Student: The target is HpaR, the homoprotocatechuate degradation operon regulator from Burkholderiales.

Target sequence: MSPNTSSLRRPERIDALLLFRLSKIVSLGGSIVTRLCEGGYGITRREWAVLAILVTQDRLSWTEVAQRAELDDARLSRAVSSLVAKGLAQKTSDPNRHVHLASTERGQDLYAEIFPFTQAIHTQLLENLDDTSVKALDHALSVVHAQAERLARESALPKADRRLGRGRSPTS

Starting nanobody sequence: QVQLVESGGGLVQPGRSLRLSCAASGYTFDRFTRAWYRQAPGKQRELVASIDFFGITKYADSVKGRFTISRDNGKNTVYLQMNSLKPEDTAVYYCNVANGRYWGQGTQVTVSS

Structure prediction before any mutation:
Amino acid sequence: MSPNTSSLRRPERIDALLLFRLSKIVSLGGSIVTRLCEGGYGITRREWAVLAILVTQDRLSWTEVAQRAELDDARLSRAVSSLVAKGLAQKTSDPNRHVHLASTERGQDLYAEIFPFTQAIHTQLLENLDDTSVKALDHALSVVHAQAERLARESALPKADRRLGRGRSPTS
Amino acid sequence: QVQLVESGGGLVQPGRSLRLSCAASGYTFDRFTRAWYRQAPGKQRELVASIDFFGITKYADSVKGRFTISRDNGKNTVYLQMNSLKPEDTAVYYCNVANGRYWGQGTQVTVSS
Repeated sequence: MSPNTSSLRRPERIDALLLFRLSKIVSLGGSIVTRLCEGGYGITRREWAVLAILVTQDRLSWTEVAQRAELDDARLSRAVSSLVAKGLAQKTSDPNRHVHLASTERGQDLYAEIFPFTQAIHTQLLENLDDTSVKALDHALSVVHAQAERLARESALPKADRRLGRGRSPTS
Repeated sequence: QVQLVESGGGLVQPGRSLRLSCAASGYTFDRFTRAWYRQAPGKQRELVASIDFFGITKYADSVKGRFTISRDNGKNTVYLQMNSLKPEDTAVYYCNVANGRYWGQGTQVTVSS
């Protein structure tokens, strides 16, 4: 148990839960990246994520991109269509009519421009940690990530009703 | 095809000024970081100055207060004004766009008596 009364092992309120704390950090960091992409470069954060996958990896199938971006088909289709319209990505077909996705020269140019800004944000997020804390954080993230993958595979919980999570309310 | 053409290099005496230009063609770079690098014989290429999309500039410590980077997006051109030149500024100066994606051929700057 933390000597500063943090109970990361035994959270007693929703805002002490690991996932809730991480979601707040992701939301704040994500808003900075969103402002960079949308305010400076004319793409959404989702489009940036898809573009980055296409630039850093060889020719990918639709399914591979969807998995790596963690997008359903509808969201991926919208992001890919937008990137293609902007000249940043392209669809190609092989003789078996499988659709593959790749970045264009323009997409690679844009990735090279944006990525250093994201590295600067990353560096600033860590700047108040010493090297020992950074190493411990890196290790802890790896261990927790592997555990989350295991729990997701082994869930006995019912499937989610995705309509509830769309932010709609009959009384709103 | 992207092309970057540097001009304005030459031989000058210490204390004098030069203005380098880099004209880009084949693509419009108004949203991209533009930079000047230099490489002296036997040394690694180093950043001299950069200007990003938002107009934020960075300079090597050795040139602060003496060099000024600027741009003219209407001419797709970036400039380096080099004042109070020193022998240590002798190098080949390279234009760079998009954080290492495109490089010019380089222009020689030589500062000697």

Tutor: All the structures and outcomes we discuss are computed predictions, with no experimental measurement behind them.

Student: The first trial puts serine in place of the binder's Phe53, numbering straight along each chain. What happens?

Tutor: Phe53, in CDR2, rests against the target's Gly40 and Tyr41. Serine is predicted to destabilize the complex. The variant cannot be placed reliably on the target, so its contacts are unknown. A glycine and a tyrosine offer a surface that a nonpolar group can cover, and serine is probably too small and polar for that job.

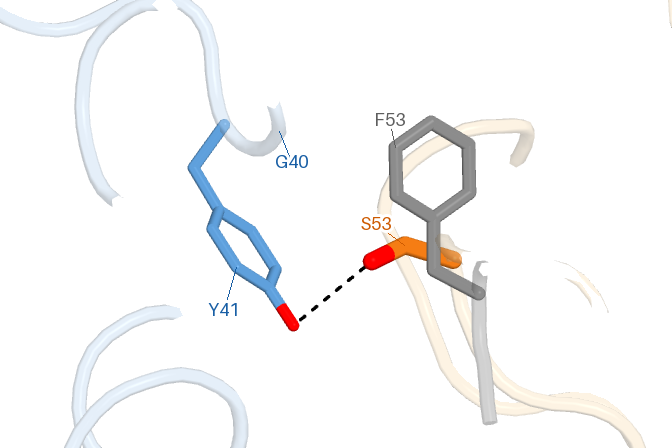
Serine in place of binder Phe53, with the old side chain in gray, the new one in orange, and target Gly40 and Tyr41 in blue. Here and below, any dashes link polar atoms that lie close in one sampled model; the description keeps to bonds found in a majority of the models.

Student: What about lysine in place of Asn99, in the binder's CDR3?

Tutor: Asn99 hydrogen-bonds to the target's Glu113 and to the backbone of its Ala112. This substitution is predicted to be deleterious, and it yields no dependable binding geometry. A positive charge near a glutamate looks attractive, but a long lysine may be unable to make the close backbone bond that a short polar side chain can.

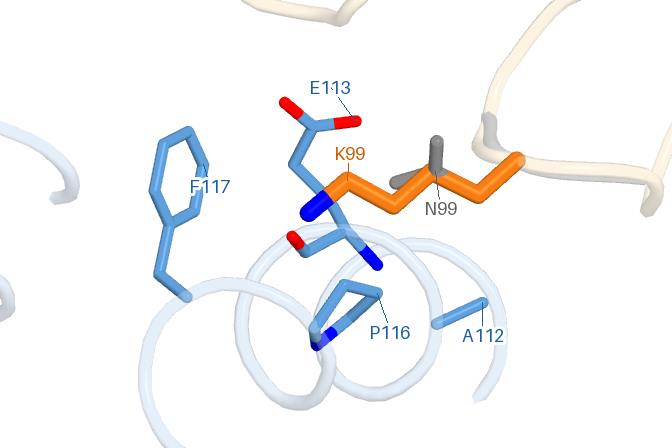
Lysine in place of binder Asn99, overlaid on the parent's pose beside target Ala112, Glu113, Pro116 and Phe117.

Student: And asparagine in place of the binder's Arg31?

Tutor: This CDR1 arginine makes a hydrogen bond to the backbone of target Gly40. Asparagine is predicted to destabilize the complex. Where it would sit is uncertain, but although it can donate hydrogen bonds, it may lack the reach to get to that backbone.

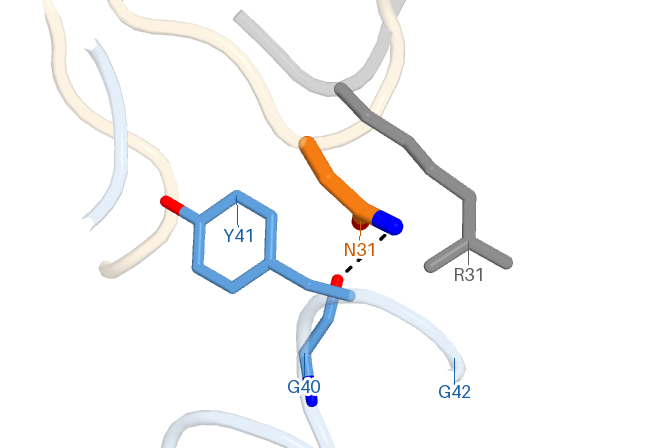
Asparagine in place of binder Arg31, with target Gly40, Tyr41 and Gly42.

Student: Next door in CDR1, how does arginine in place of Phe32 fare?

Tutor: The phenylalanine ring lies against the target's Asp109 and Glu113. Arginine is predicted to be deleterious, despite those acidic neighbours. There is no trustworthy model of its contacts. My inference is that the ring supplies a close fit against the helix, which an opposite charge cannot replace.

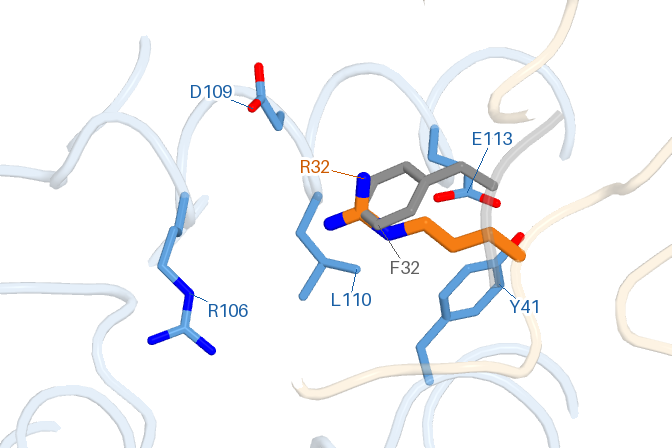
Arginine in place of binder Phe32, with target Tyr41, Arg106, Asp109, Leu110 and Glu113.

Student: Suppose the binder has alanine in place of Phe32 instead.

Tutor: That removes the ring that meets target Asp109 and Glu113 without adding a charge. It too is predicted to destabilize the complex. The binding arrangement is unresolved, but the result suggests that the ring itself contributes, and that a methyl group leaves too much space unfilled.

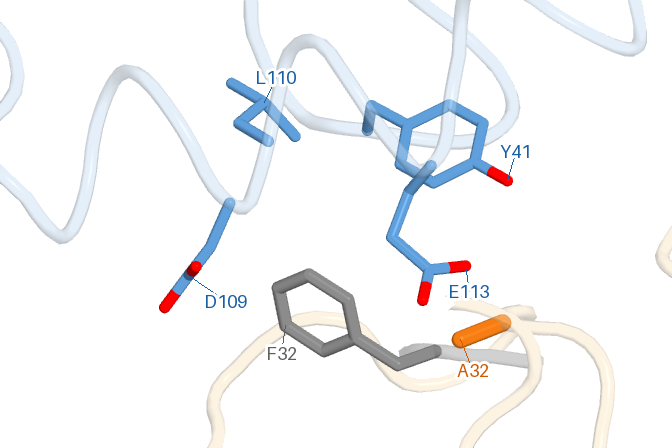
Alanine in place of binder Phe32, with target Tyr41, Asp109, Leu110 and Glu113.

Student: What does lysine in place of the binder's Tyr102 do?

Tutor: Tyr102, in CDR3, leans on the target's Asp109 and hydrogen-bonds to it. Lysine is predicted to stabilize the complex, so this variant becomes the parent sequence on which further substitutions are made. Lys102 lies against target Glu105 and Asp109 and forms salt bridges with both. These acids are one helical turn apart, and a flexible, positive side chain probably suits the pair better than a tyrosine does.

Other contacts shift as well, and may contribute. Binder Tyr27 gains a hydrogen bond to target Asp109, binder Ala98 now touches that same aspartate, and binder Phe32 reaches target Leu110. Meanwhile, binder Phe54 loses contact with target Gly40, and binder Arg101 stops packing against Asp109, though their salt bridge remains.

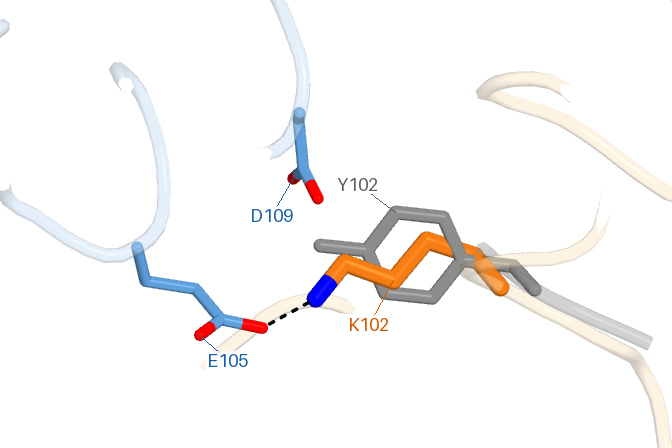
Lysine in place of binder Tyr102, with target Glu105 and Asp109.

Student: With Lys102 carried forward, what comes of isoleucine in place of the binder's Phe32?

Tutor: In this parent sequence, the ring contacts the target's Asp109, Leu110 and Glu113. Isoleucine is predicted to be strongly deleterious, and no reliable pose emerges. Being hydrophobic is apparently not enough here. A shorter, branched side chain probably cannot cover the helix as a flat ring does.

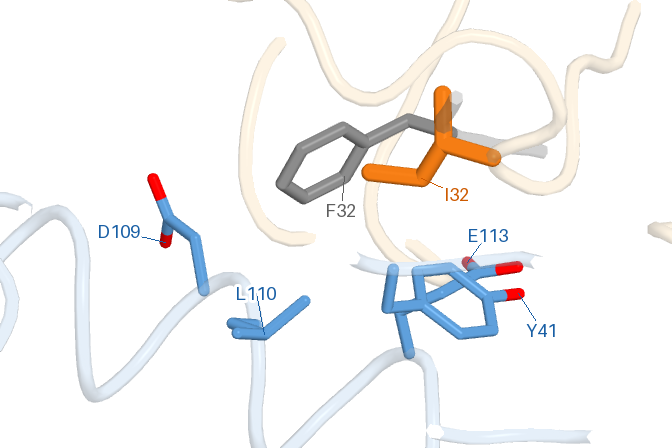
Isoleucine in place of binder Phe32, with target Tyr41, Asp109, Leu110 and Glu113.

Student: And arginine in place of Phe32, now that the binder has Lys102?

Tutor: The ring being replaced again spans target Asp109, Leu110 and Glu113. In this background, arginine is predicted to destabilize the complex greatly. Its contacts remain uncertain. With small, branched and charged replacements all falling short, the position seems to depend on the shape of phenylalanine.

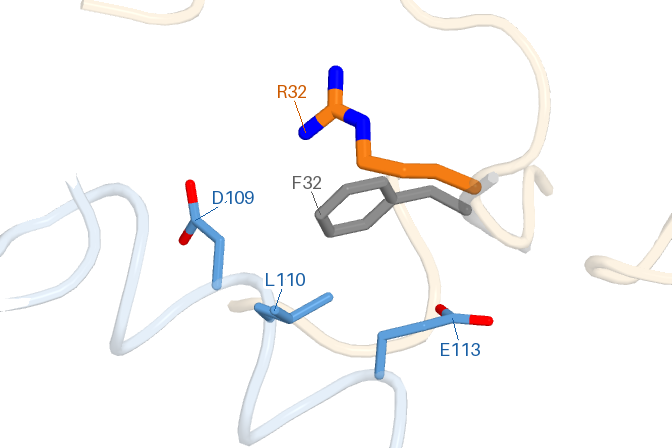
Arginine in place of binder Phe32, overlaid on the parent's pose beside target Asp109, Leu110 and Glu113.

Student: How about leucine in place of the binder's Arg31?

Tutor: Here Arg31 bonds to the backbone of target Gly40 and also lies along target Tyr41. The substitution is predicted to be highly deleterious, with no clear placement for the binder. Leucine could in principle touch a tyrosine ring, but its side chain cannot form a hydrogen bond. Taken with the asparagine result, this suggests that the position needs both length and a hydrogen-bond donor.

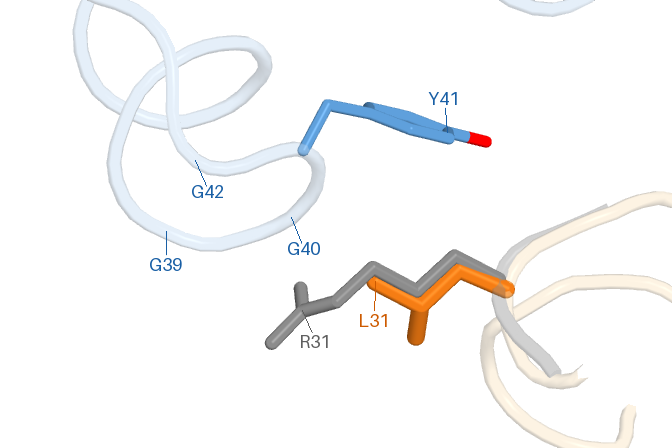
Leucine in place of binder Arg31, overlaid on the parent's pose beside target Gly39, Gly40, Tyr41 and Gly42.

Student: Back in CDR3, what is the effect of threonine in place of Arg101?

Tutor: Arg101 forms salt bridges with the target's Glu105 and Asp109, hydrogen-bonds to its Gln108, and rests against Gln108 and Ala112. Threonine is predicted to destabilize the complex. The model is too uncertain to assign new contacts, but a short, uncharged residue would be expected to give up both the charge pairing and much of the reach along the helix. This trial cannot separate those losses.

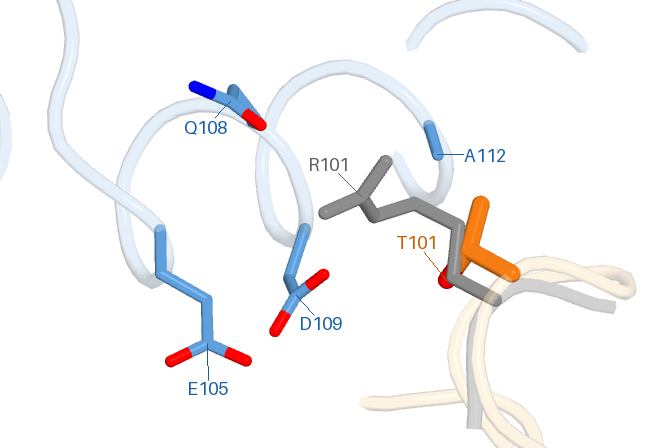
Threonine in place of binder Arg101, with target Glu105, Gln108, Asp109 and Ala112.

Student: What happens with isoleucine in place of the binder's Phe53?

Tutor: That ring still covers target Gly40 and Tyr41. Isoleucine is predicted to be beneficial, and it joins Lys102 in the parent sequence. It touches the same target residues, so the contacts alone do not explain the gain. Possibly a compact hydrophobic side chain fits this spot more comfortably than a ring, while keeping the nonpolar surface that serine lacks.

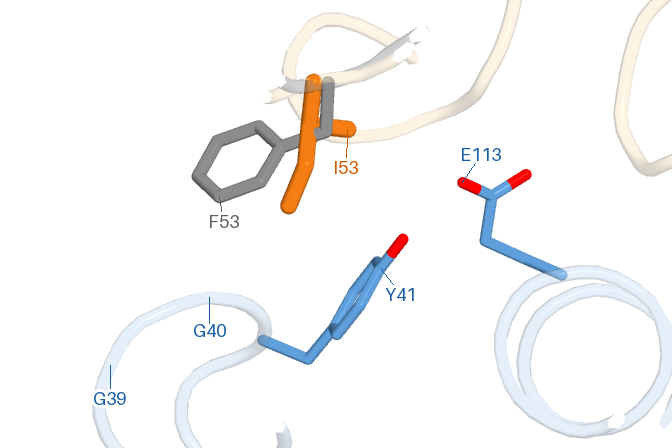
Isoleucine in place of binder Phe53, with target Gly39, Gly40, Tyr41 and Glu113.

Student: How does glutamate in place of Tyr27, in the binder's CDR1, turn out?

Tutor: Tyr27 sits against the target's Arg106 and hydrogen-bonds to its Asp109. The substitution is predicted to stabilize the complex, and the parent sequence now carries Glu27, Ile53 and Lys102. The glutamate makes a salt bridge with Arg106, although it also brings a negative charge close to Asp109. The attraction presumably outweighs the repulsion, perhaps helped by the binder's Arg101 and Lys102, which put positive charge beside that aspartate.

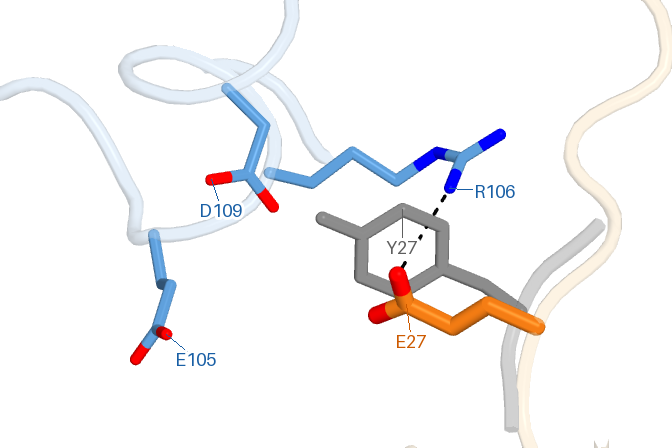
Glutamate in place of binder Tyr27, with target Glu105, Arg106 and Asp109.

Student: What about serine in place of the binder's Asn99?

Tutor: In the current parent sequence, Asn99 hydrogen-bonds to the backbone of target Ala112. Serine is predicted to be roughly neutral, and asparagine stays. The serine keeps that backbone bond and also nestles against Ala112. It seems that either small polar residue can fill the role.

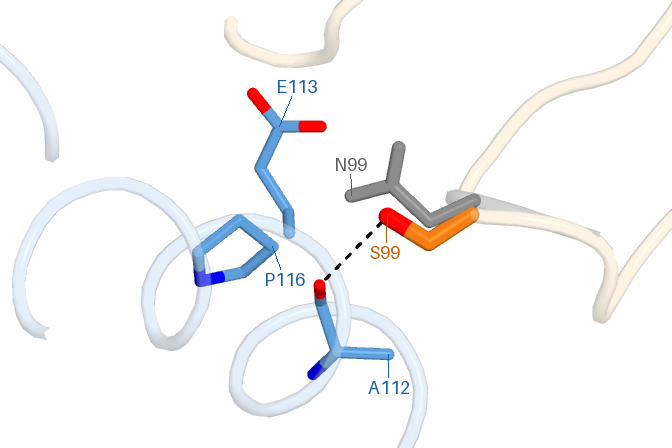
Serine in place of binder Asn99, with target Ala112, Glu113 and Pro116.

Student: And tryptophan in place of the binder's Ile53?

Tutor: Ile53 is in contact with the target's Gly40 and Tyr41. Tryptophan is predicted to destabilize the complex severely. It retains those contacts and even adds a hydrogen bond to Tyr41, but the binder's neighbouring Phe54 comes away from target Leu36 and Gly40. The bulky indole probably keeps the loop from settling closely. A residue can gain an interaction of its own while costing its neighbour more.

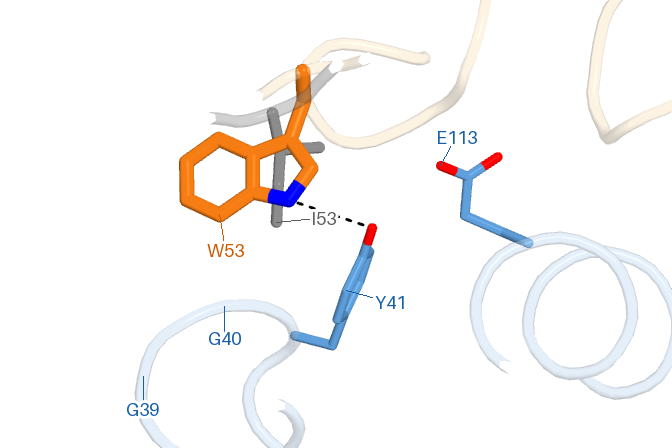
Tryptophan in place of binder Ile53, with target Gly39, Gly40, Tyr41 and Glu113.

Student: What does arginine in place of the binder's Asn99 give?

Tutor: The asparagine's contact is again its hydrogen bond to the backbone of target Ala112. Arginine is predicted to be strongly deleterious. It trades that bond for one to the backbone of target Glu113, forms a salt bridge with the same glutamate, and presses against Glu113 and Pro116. Binder Lys102 also gains packing against target Glu105.

In CDR2, however, binder Asp52 loses touch with target Phe117, and binder Phe54 with target Leu36. Making room for a long side chain may shift the binder off that hydrophobic patch, which would also fit the results with lysine and serine.

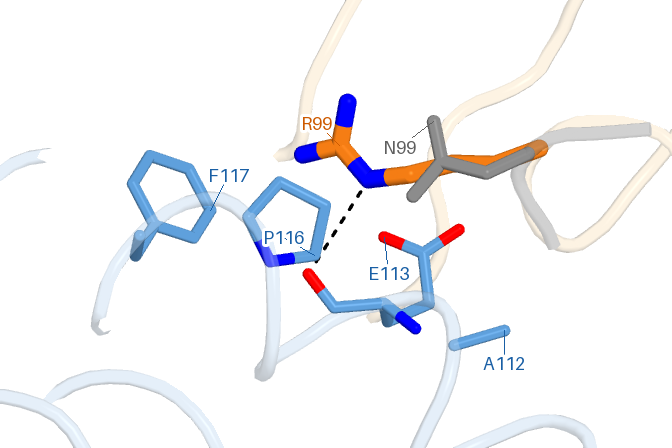
Arginine in place of binder Asn99, with target Ala112, Glu113, Pro116 and Phe117.

Student: Which design comes out best overall?

Tutor: It is the one with glutamate in place of Tyr27, isoleucine in place of Phe53 and lysine in place of Tyr102. Together, these substitutions are predicted to stabilize the complex greatly relative to the starting nanobody, though confidence in the modelled interface is only moderate.

Final sequence: QVQLVESGGGLVQPGRSLRLSCAASGETFDRFTRAWYRQAPGKQRELVASIDIFGITKYADSVKGRFTISRDNGKNTVYLQMNSLKPEDTAVYYCNVANGRKWGQGTQVTVSS

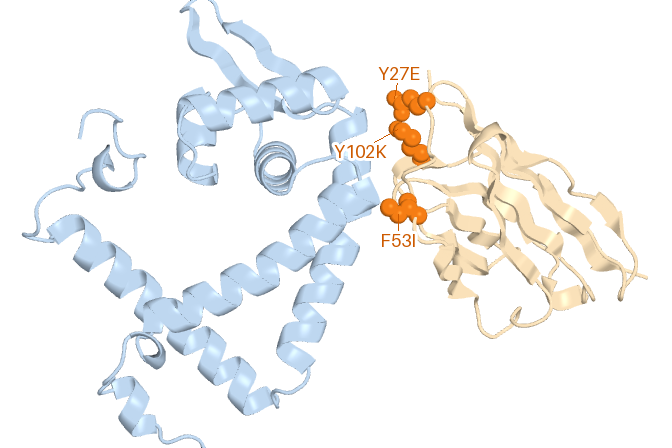
The whole final complex, with the target in pale blue, the binder in pale orange, and the binder's Glu27, Ile53 and Lys102 side chains as orange spheres.

Student: So what does this target want from a binder?

Tutor: Along the target's helical surface from Glu105 to Glu113, the predictions favor charges matched to particular partners. The binder's Arg101 and Lys102 supply long, positive side chains for the acidic patch at Glu105 and Asp109, while its Glu27 pairs with target Arg106. They also favor keeping the binder's Phe32, whose ring in the final model spans target Arg106, Asp109, Leu110 and Glu113. Binder Thr28 and Thr33 add hydrogen bonds to target Arg106 and Glu113 respectively, though no trial tests them.

Around the target's Gly40 and Tyr41, the predictions favor a medium-sized hydrophobic residue such as isoleucine at binder position 53. They favor a long hydrogen-bond donor at position 31, where arginine bonds to the backbone of Tyr41 in the final model. Binder position 99 does best with a small polar residue, asparagine or serine, that meets the backbone of target Ala112.

They disfavor shortening the binder's Arg31 or Arg101, giving up its Phe32 ring, and putting a tiny polar or very bulky residue at position 53. They also disfavor long, positive side chains at positions 32 and 99, however inviting the nearby acids look. Even substitutions that add contacts fare poorly in these predictions when they pull the binder's Phe54 away from target Leu36.